# Fitting an antibody to a helical, charged face of ester cyclase

A protein surface that mixes exposed leucines with aspartates and lysines poses a double problem: a binder must cover the hydrocarbon while offering partners to the polar groups it takes out of water. The target here, an ester cyclase from Nocardia, presented such a site across its helices and neighbouring loops.

Target sequence: MQQEQNKATFKLLHDVVGTGDTELISKTIHEITQPDAILNVPFPVDHPGAAGLEQIMRAFVTGYPDIKLDVVDMIAEGDKVVGRTVVTGTNDGAFLGRPATGKAVRYNEIFIMRFTDGRIAEVWGVADTLTQLIQLGVVTL

The binder was an antibody Fv, with heavy chain (HC) and light chain (LC) each numbered sequentially. Residues without a chain label belong to the target.

Starting design: VH: QVQLQQSGPDVVRPGVSVKISCKGSGYTLNRLLIHWVKQSHAKSLEWIGVIIARLDYIKYNQKFKGKAAITVDKSSSTAYLELARLTSEDSAIYYCASFDFTGDREYWGQGTSVTVSS VL: DIVLTQSPATLSVTPGDSVSLSCRASQTRIFFLHWYQQKSHESPRLLIKYVNQLDSGIPSRFSGSGSGTDFTLSINSVETEDFGMYFCQQSRASTLTFGAGTKLELK

Co-folded model of the target and the binder:
């Protein structure tokens, strides 16, 4: 029951970001995230908690206005959910200080979220930023 | 299986209000976005708004602000659309529709026909 | 607001014909485009999501294509159960917009 609710919350976050509705994104993140949540994430953040998570998600929506975060697998154990997400979008906006490239991306992320009282308390994860940057033409191997 | 069952009066007088219900079975309403859609003469479809019960989030099409009010009763898994100060232009079929966050499935109610007598 | 313009308004065909239905958006990209079927006295039914992805249980004679502002629903070898209304629909920022529809009818 609690594990299924935590999986649903994990998916809710990703689906809401995919709407591109910044008011809904903000409301969702602040409802489902502890204000002091610890963010061990591969993205620059200026704040802990819901504010930091919102900063990250807004950056993605800005850089990729058509972003889709497709949660393709989830595993729950205890108070943690691990999810694999396929990210797709077109880089039509500035992203993390870099100008738009107009190029499409498709890459994987894996994130672990620990929940307390049904709200995100801690986040760990990795994103396949090498594949993303190659697709954007920023990196050549 | 998730189903959306609609109800409400079908013939109403001008100037009154009507309240249409959309009841979910399978206890999934709290995990769903509920959209309301109007289908008027010539079969055109207009989005009225959306409610997400879990988040107490409501967004309206600007055209329907002041005409439509969307609410939810979480204990009965029922969403409502209230239409105020009815005119003949409000005569239409009204649908609720949703999709399930956990399954990405889309479900439509059967529709509620509202006829405003002239 | 995004405007979706569907053409033609009506297609009269014989079963076995192949047809294409057009949907033109007033803006390029920044939305998700879907296609719905509505038969007489029924609720709308999702056919194709995200331009070209068939929804579960939809026959393979249906396909979607398009990019930019121009999108097409194709039906290879129309069957009698395919007659009805077809709508394109966009979603962006939790807002939905529908085209006016194309009626597919027996010639």
């Amino acid at each position: 029951m609690q594990q299924e609710q935590n999986k649903a919350t994990f998916k809710l976050l990703h689906d809401v970001v995919g709407t591109g509705d910044t008011e809904l994104i903000s409301k969702t993140i602040h409802e489902i995230t502890q204000p002091d949540a610890i963010l061990n994430v591969p993205f620059p953040v200026d704040h802990p908690g819901a504010a930091g998570l919102e900063q990250i998600m807004r950056a993605f929506v800005t850089g990729y206005p058509d972003i889709k975060l497709d949660v393709v697998d989830m595993i729950a154990e205890g108070d943690k959910v691990v999810g694999r997400t396929v990210v797709t979008g077109t880089n039509d906006g500035a992203f993390l200080g870099r100008p738009a490239t107009g190029k499409a991306v498709r890459y994987n992320e894996i994130f672990i979220m620990r929940f307390t009282d049904g709200r995100i308390a801690e986040v760990w994860g990795v994103a396949d930023t090498l594949t993303q940057l190659i697709q954007l033409g920023v990196v050549t191997l | 299986q998730v189903q959306l069952q609609q109800s409400g009066p079908d013939v109403v007088r001008p100037g009154v209000s009507v309240k249409i219900s959309c009841k979910g079975s399978g206890y999934t309403l709290n995990r769903l976005l509920i959209h309301w859609v109007k289908q008027s003469h010539a079969k055109s479809l207009e989005w009225i708004g959306v409610i997400i019960a879990r988040l107490d989030y409501i967004k309206y099409n600007q055209k329907f602000k002041g005409k439509a009010a969307i609410t939810v009763d979480k204990s009965s898994s029922t969403a409502y659309l209230e239409l105020a100060r009815l005119t003949s232009e409000d005569s239409a079929i009204y649908y609720c529709a949703s999709f399930d966050f956990t399954g990405d499935r889309e479900y439509w109610g059967q529709g509620t026909s509202v006829t405003v007598s002239s | 607001d995004i405007v979706l313009t569907q053409s033609p308004a009506t297609l009269s065909v014989t079963p076995g014909d192949s047809v294409s239905l057009s949907c033109r958006a007033s803006q390029t990209r920044i939305f998700f485009l879907h296609w719905y079927q509505q038969k007489s006295h029924e609720s709308p039914r999702l056919l194709i999501k995200y331009v070209n992805q068939l929804d579960s249980g939809i026959p393979s004679r249906f396909s979607g294509s398009g990019s930019g502002t121009d999108f097409t629903l194709s039906i290879n070898s129309v069957e009698t159960e395919d007659f009805g209304m077809y709508f394109c629909q966009q979603s962006r920022a939790s807002t939905l917009t529908f085209g006016a529809g194309t009626k597919l009818e027996l010639k």

All structures and effects described here were computed by modelling the interface, and none was measured. Each round was compared with the parent sequence, the best design up to that point.

## CDR-H2 and the helical face

Round 1 combined HC T28S and HC L55F. HC T28, in CDR-H1, had no stable contact, while HC L55, in CDR-H2, lay against T28 and E31 and made a backbone hydrogen bond to K27. With both substitutions in place, the target was predicted to be engaged far worse than by the parent sequence. No reliable complex emerged. An aromatic ring may have fitted the helix poorly, though the pairing left the cause open.

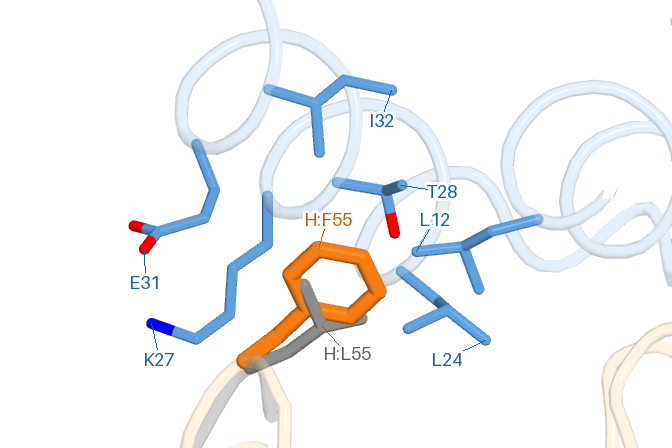
HC L55F laid onto the parent pose near K27, T28 and E31, with the old side chain gray, the new one orange and target residues blue. Dashes in these pictures mark polar contacts in a single prediction; the text goes by what most predictions agree on, which may be fewer bonds.

Round 2 joined HC L55F to HC T102I in CDR-H3, where the threonine had rested on A8. The pair seemed to hurt predicted binding severely. Again the binder could not be placed with confidence, and suspicion fell on the shared phenylalanine.

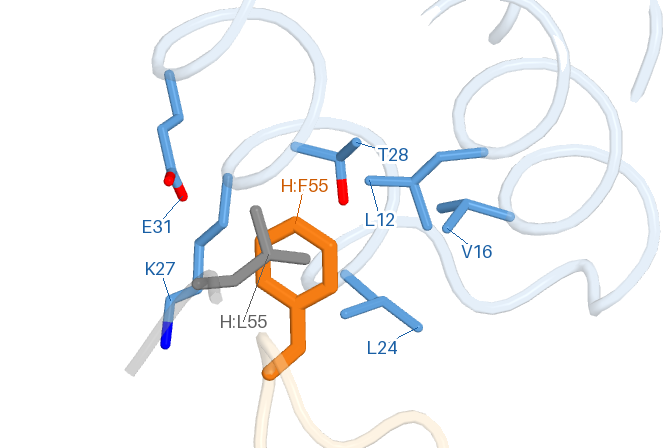
HC L55F beside L24, K27, T28 and E31.

Round 3 made HC R54K and HC L55Y, replacing a hydrogen-bond partner of T9 and the leucine on T28 and E31. Built from the parent sequence, this variant was predicted to be much the weaker binder, with no dependable pose. Lysine offers less reach and fewer hydrogen-bond donors than arginine, and tyrosine brought another bulky ring; either could have mattered.

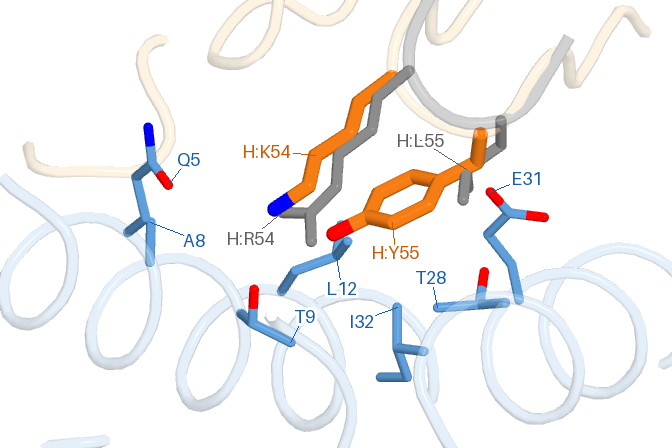
HC R54K and HC L55Y laid onto the parent pose near T9, T28 and E31.

Round 4 paired HC L55F with LC A93G in CDR-L3, where the alanine had formed a backbone-to-backbone hydrogen bond with T19. These substitutions greatly weakened modelled binding and left the orientation uncertain. Glycine can make the same bond but may have loosened the loop, adding to any misfit of the phenylalanine.

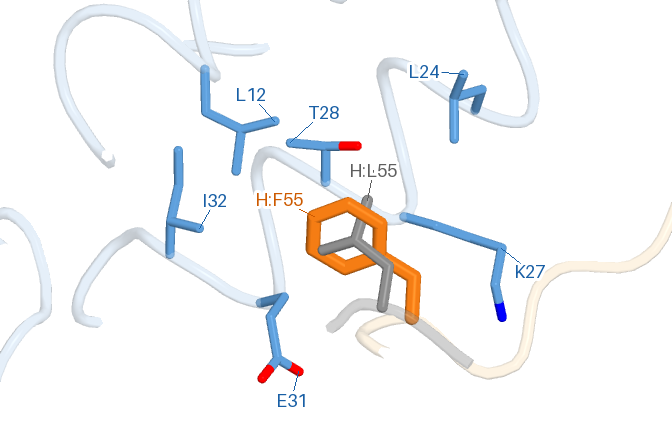
HC L55F among L12, K27, T28 and E31.

## Polar contacts around D21

Round 5 introduced HC K59T and HC T102G. The CDR-H2 lysine had formed a salt bridge with D21, and the threonine had touched A8. Were the binder to take on both, the expected result would be a large loss of binding. No trustworthy complex was obtained. Threonine lacks lysine's charge and length, and glycine has no side chain, so both contacts were plausibly forfeited.

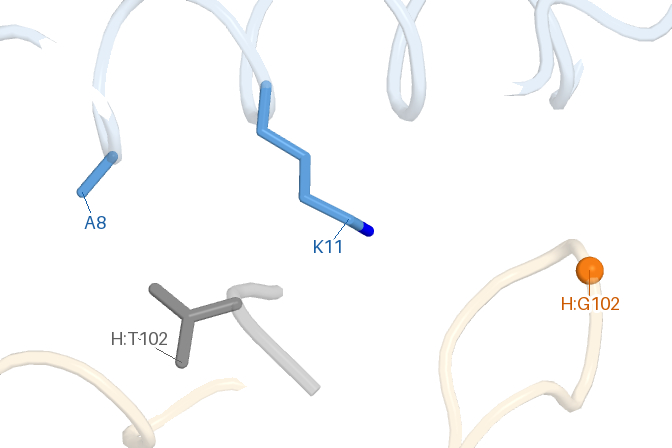
HC T102G laid onto the parent pose beside A8 and K11.

Round 6 tested HC Y57F with HC K59R. Both original residues had bonded to D21, and the tyrosine also covered L24 and K27. As a result of the pair, predicted affinity fell sharply, and no pose could be trusted. Ring and charge survived, which suggested that the tyrosine hydroxyl, the geometry of the lysine, or both were important.

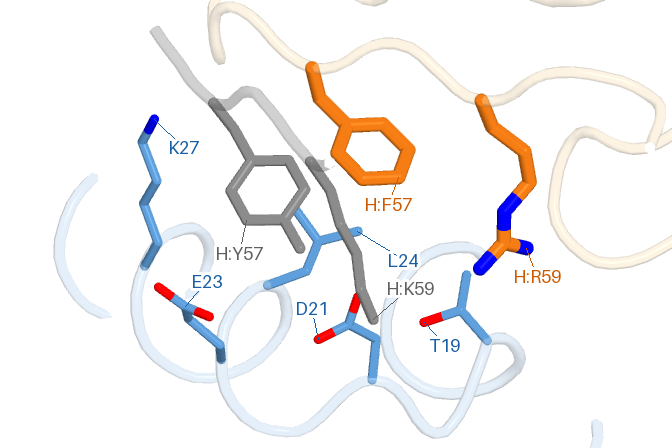
HC Y57F and HC K59R near D21, L24 and K27.

Round 7 combined HC Y57V with LC R29D, replacing that tyrosine and a CDR-L1 arginine that had made a salt bridge with D92. With these in place, modelled engagement was far worse and the binder's position unresolved. Valine supplied neither hydroxyl nor ring, and the new aspartate may have repelled D92.

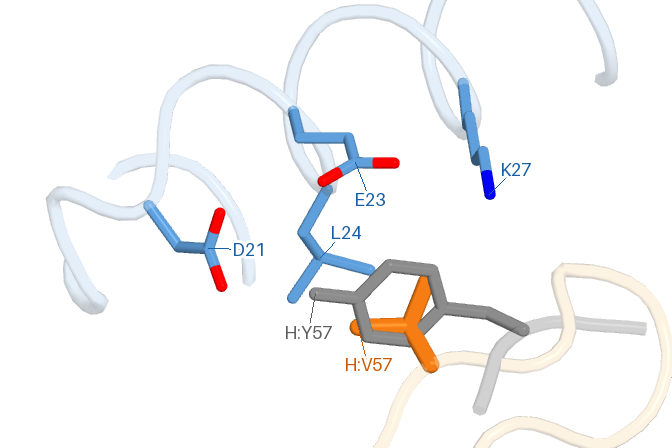
HC Y57V near D21, L24 and K27.

Round 8 made LC Y50L and LC S94M. The CDR-L2 tyrosine had leaned on K68, and the CDR-L3 serine had hydrogen-bonded to D21. The pair seemed to hurt predicted binding, and the pose shifted. LC L50 held no lasting contact, while LC M94 settled on D15 and V16. HC T102 reached M74, HC D104 paired with K7, and LC F32 met V71. Meanwhile HC I52 left L24, and the hydrogen bonds from HC R54 to T9 and HC Y57 to D21 disappeared. The new contacts apparently did not repay the lost ones.

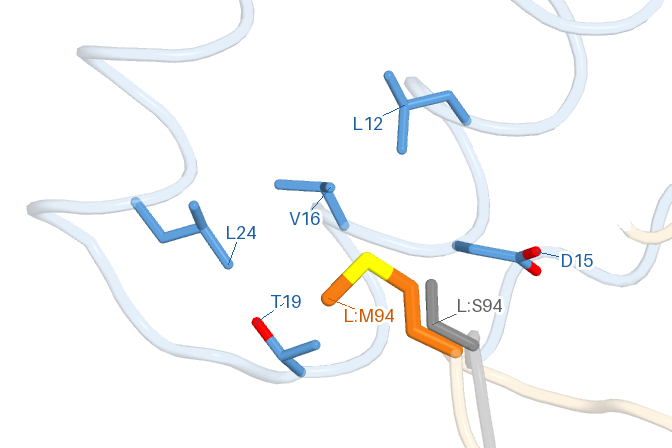
LC S94M near D15 and V16, with the old binder laid onto the new pose.

## The patch from L12 to E31

Round 9 paired HC L55D with HC F101L, changing the leucine on T28 and E31 and a CDR-H3 phenylalanine on L12. This variant was predicted to be a far weaker binder than the parent sequence and gave no convincing complex. A carboxylate beside E31 was probably unfavorable, and the smaller leucine may have covered L12 less well.

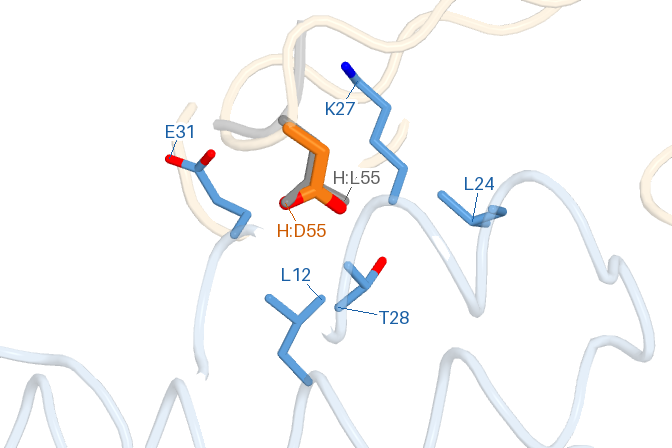
HC L55D laid onto the parent pose near K27, T28 and E31.

Round 10 brought together HC L55V and LC S94R, altering the same leucine and the serine bonded to D21. They strongly weakened computed binding, again without a credible pose. Valine may have been too short, and arginine, despite its complementary charge, too large for the space near D21.

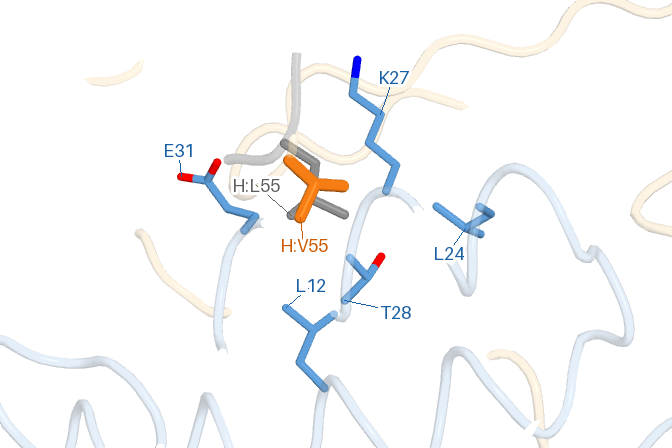
HC L55V beside K27, T28 and E31.

## The target loops and the interface rim

Round 11 made LC I30Y and LC A93N. The CDR-L1 isoleucine had lacked a persistent contact, and the alanine had bonded to T19 through its backbone. Adopting both would, by prediction, improve binding. LC Y30 lay against P65 and D92 and hydrogen-bonded to D92, while LC N93 kept the T19 bond and also touched D21. Both plausibly extended the interface, enough to outweigh a new like-charge approach between HC D104 and D15. The variant became the parent sequence.

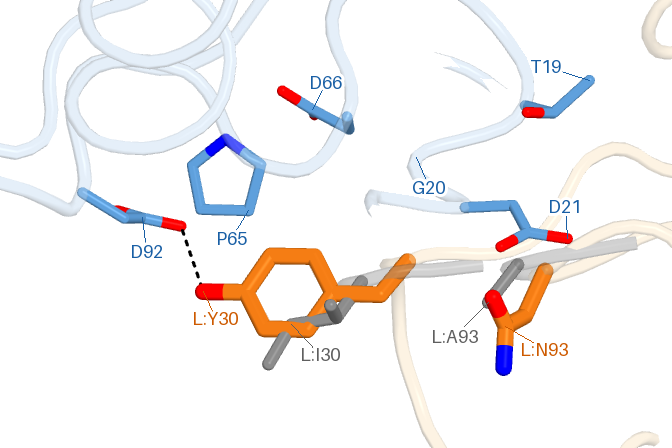
LC I30Y and LC A93N near T19, D21, P65 and D92.

Round 12 added HC L55F and LC N52D to this parent sequence. The leucine had sat on T28 and E31, whereas the CDR-L2 asparagine had no regular partner. As a result, much of the predicted affinity was lost, and no reliable pose remained. Replacements of HC L55 had now fared badly whether aromatic, acidic or smaller. That suggested a need for leucine's particular shape, although the position was never changed alone.

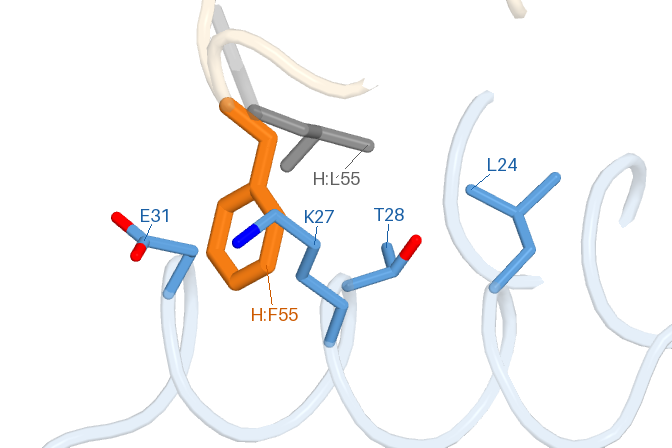
HC L55F laid onto the parent pose near K27, T28 and E31.

Round 13 combined HC I34M with LC F32R. The CDR-H1 isoleucine had made no steady contact, and the CDR-L1 phenylalanine had rested on K68. With both in place, the target was predicted to be engaged better than by the parent sequence. LC R32 hydrogen-bonded to the backbone of G18, D66 and I67, and LC Y30 gained contact with D66. Arginine's several donors suit exposed carbonyls, offering a likely explanation. HC M34 still had no steady contact, but an indirect contribution could not be excluded. Both substitutions were carried forward.

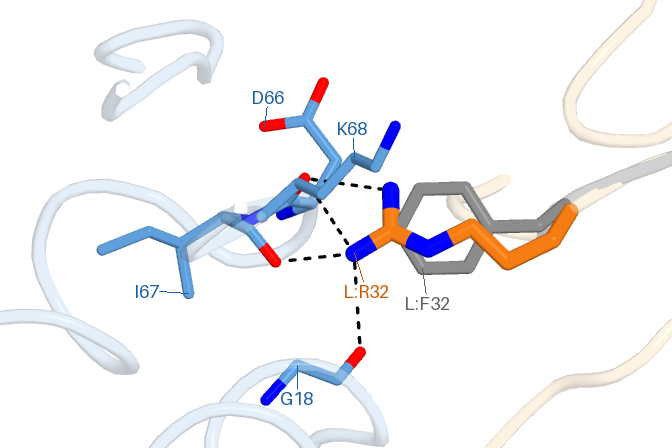
LC F32R near G18, D66, I67 and K68.

Round 14 tested HC T102I and LC Q53E. The threonine had only grazed E4 and A8, and the CDR-L2 glutamine had brushed K68. Together they seemed to matter little for predicted binding. HC I102 lay against K7 and A8, LC E53 formed a salt bridge with K68, and HC D104 no longer crowded D15. These apparent gains did not explain the level outcome, and the parent sequence was retained.

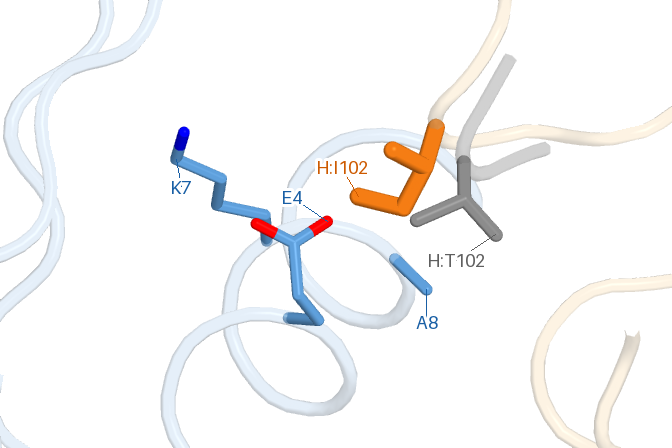
HC T102I beside E4, K7 and A8.

## The interface as a whole

The best design came from round 13 and carried HC I34M, LC I30Y, LC F32R and LC A93N. It had a confidently modelled interface and was predicted to bind far better than the starting design.

Final design: VH: QVQLQQSGPDVVRPGVSVKISCKGSGYTLNRLLMHWVKQSHAKSLEWIGVIIARLDYIKYNQKFKGKAAITVDKSSSTAYLELARLTSEDSAIYYCASFDFTGDREYWGQGTSVTVSS VL: DIVLTQSPATLSVTPGDSVSLSCRASQTRYFRLHWYQQKSHESPRLLIKYVNQLDSGIPSRFSGSGSGTDFTLSINSVETEDFGMYFCQQSRNSTLTFGAGTKLELK

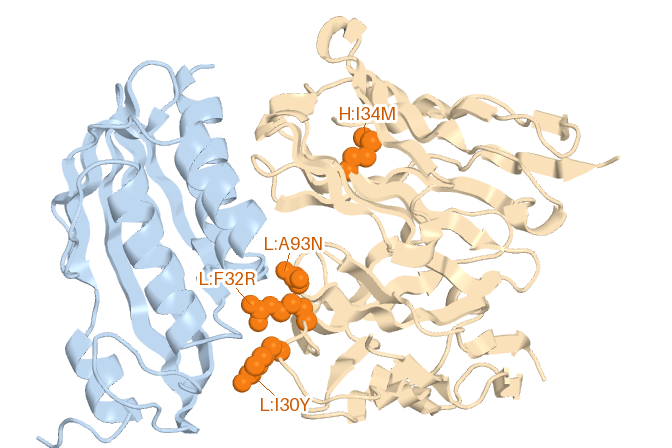
The whole final complex, with the target pale blue, the binder pale orange and side chains that differ from the start as orange spheres.

On the helices, the predictions favored hydrophobic cover: HC I52 on L24, HC L55 on T28 and E31, and HC F101 on L12 and D15. Alongside these, HC R54 hydrogen-bonded to T9 and HC D104 paired with K11. At D21 they favored a precise polar cluster of the HC Y57 hydroxyl, the HC K59 amine and the small LC S94, with LC N93 holding the T19 backbone. On the neighbouring loops and strand, they favored a hydroxyl-bearing ring at LC 30 for P65 and D92, an arginine at LC 32 for backbone hydrogen bonds, and LC Y50 against K68.

With the caution that substitutions always came in pairs, the predictions argued against replacing HC L55, disturbing the partners of D21, or placing acidic side chains opposite E31 or D92.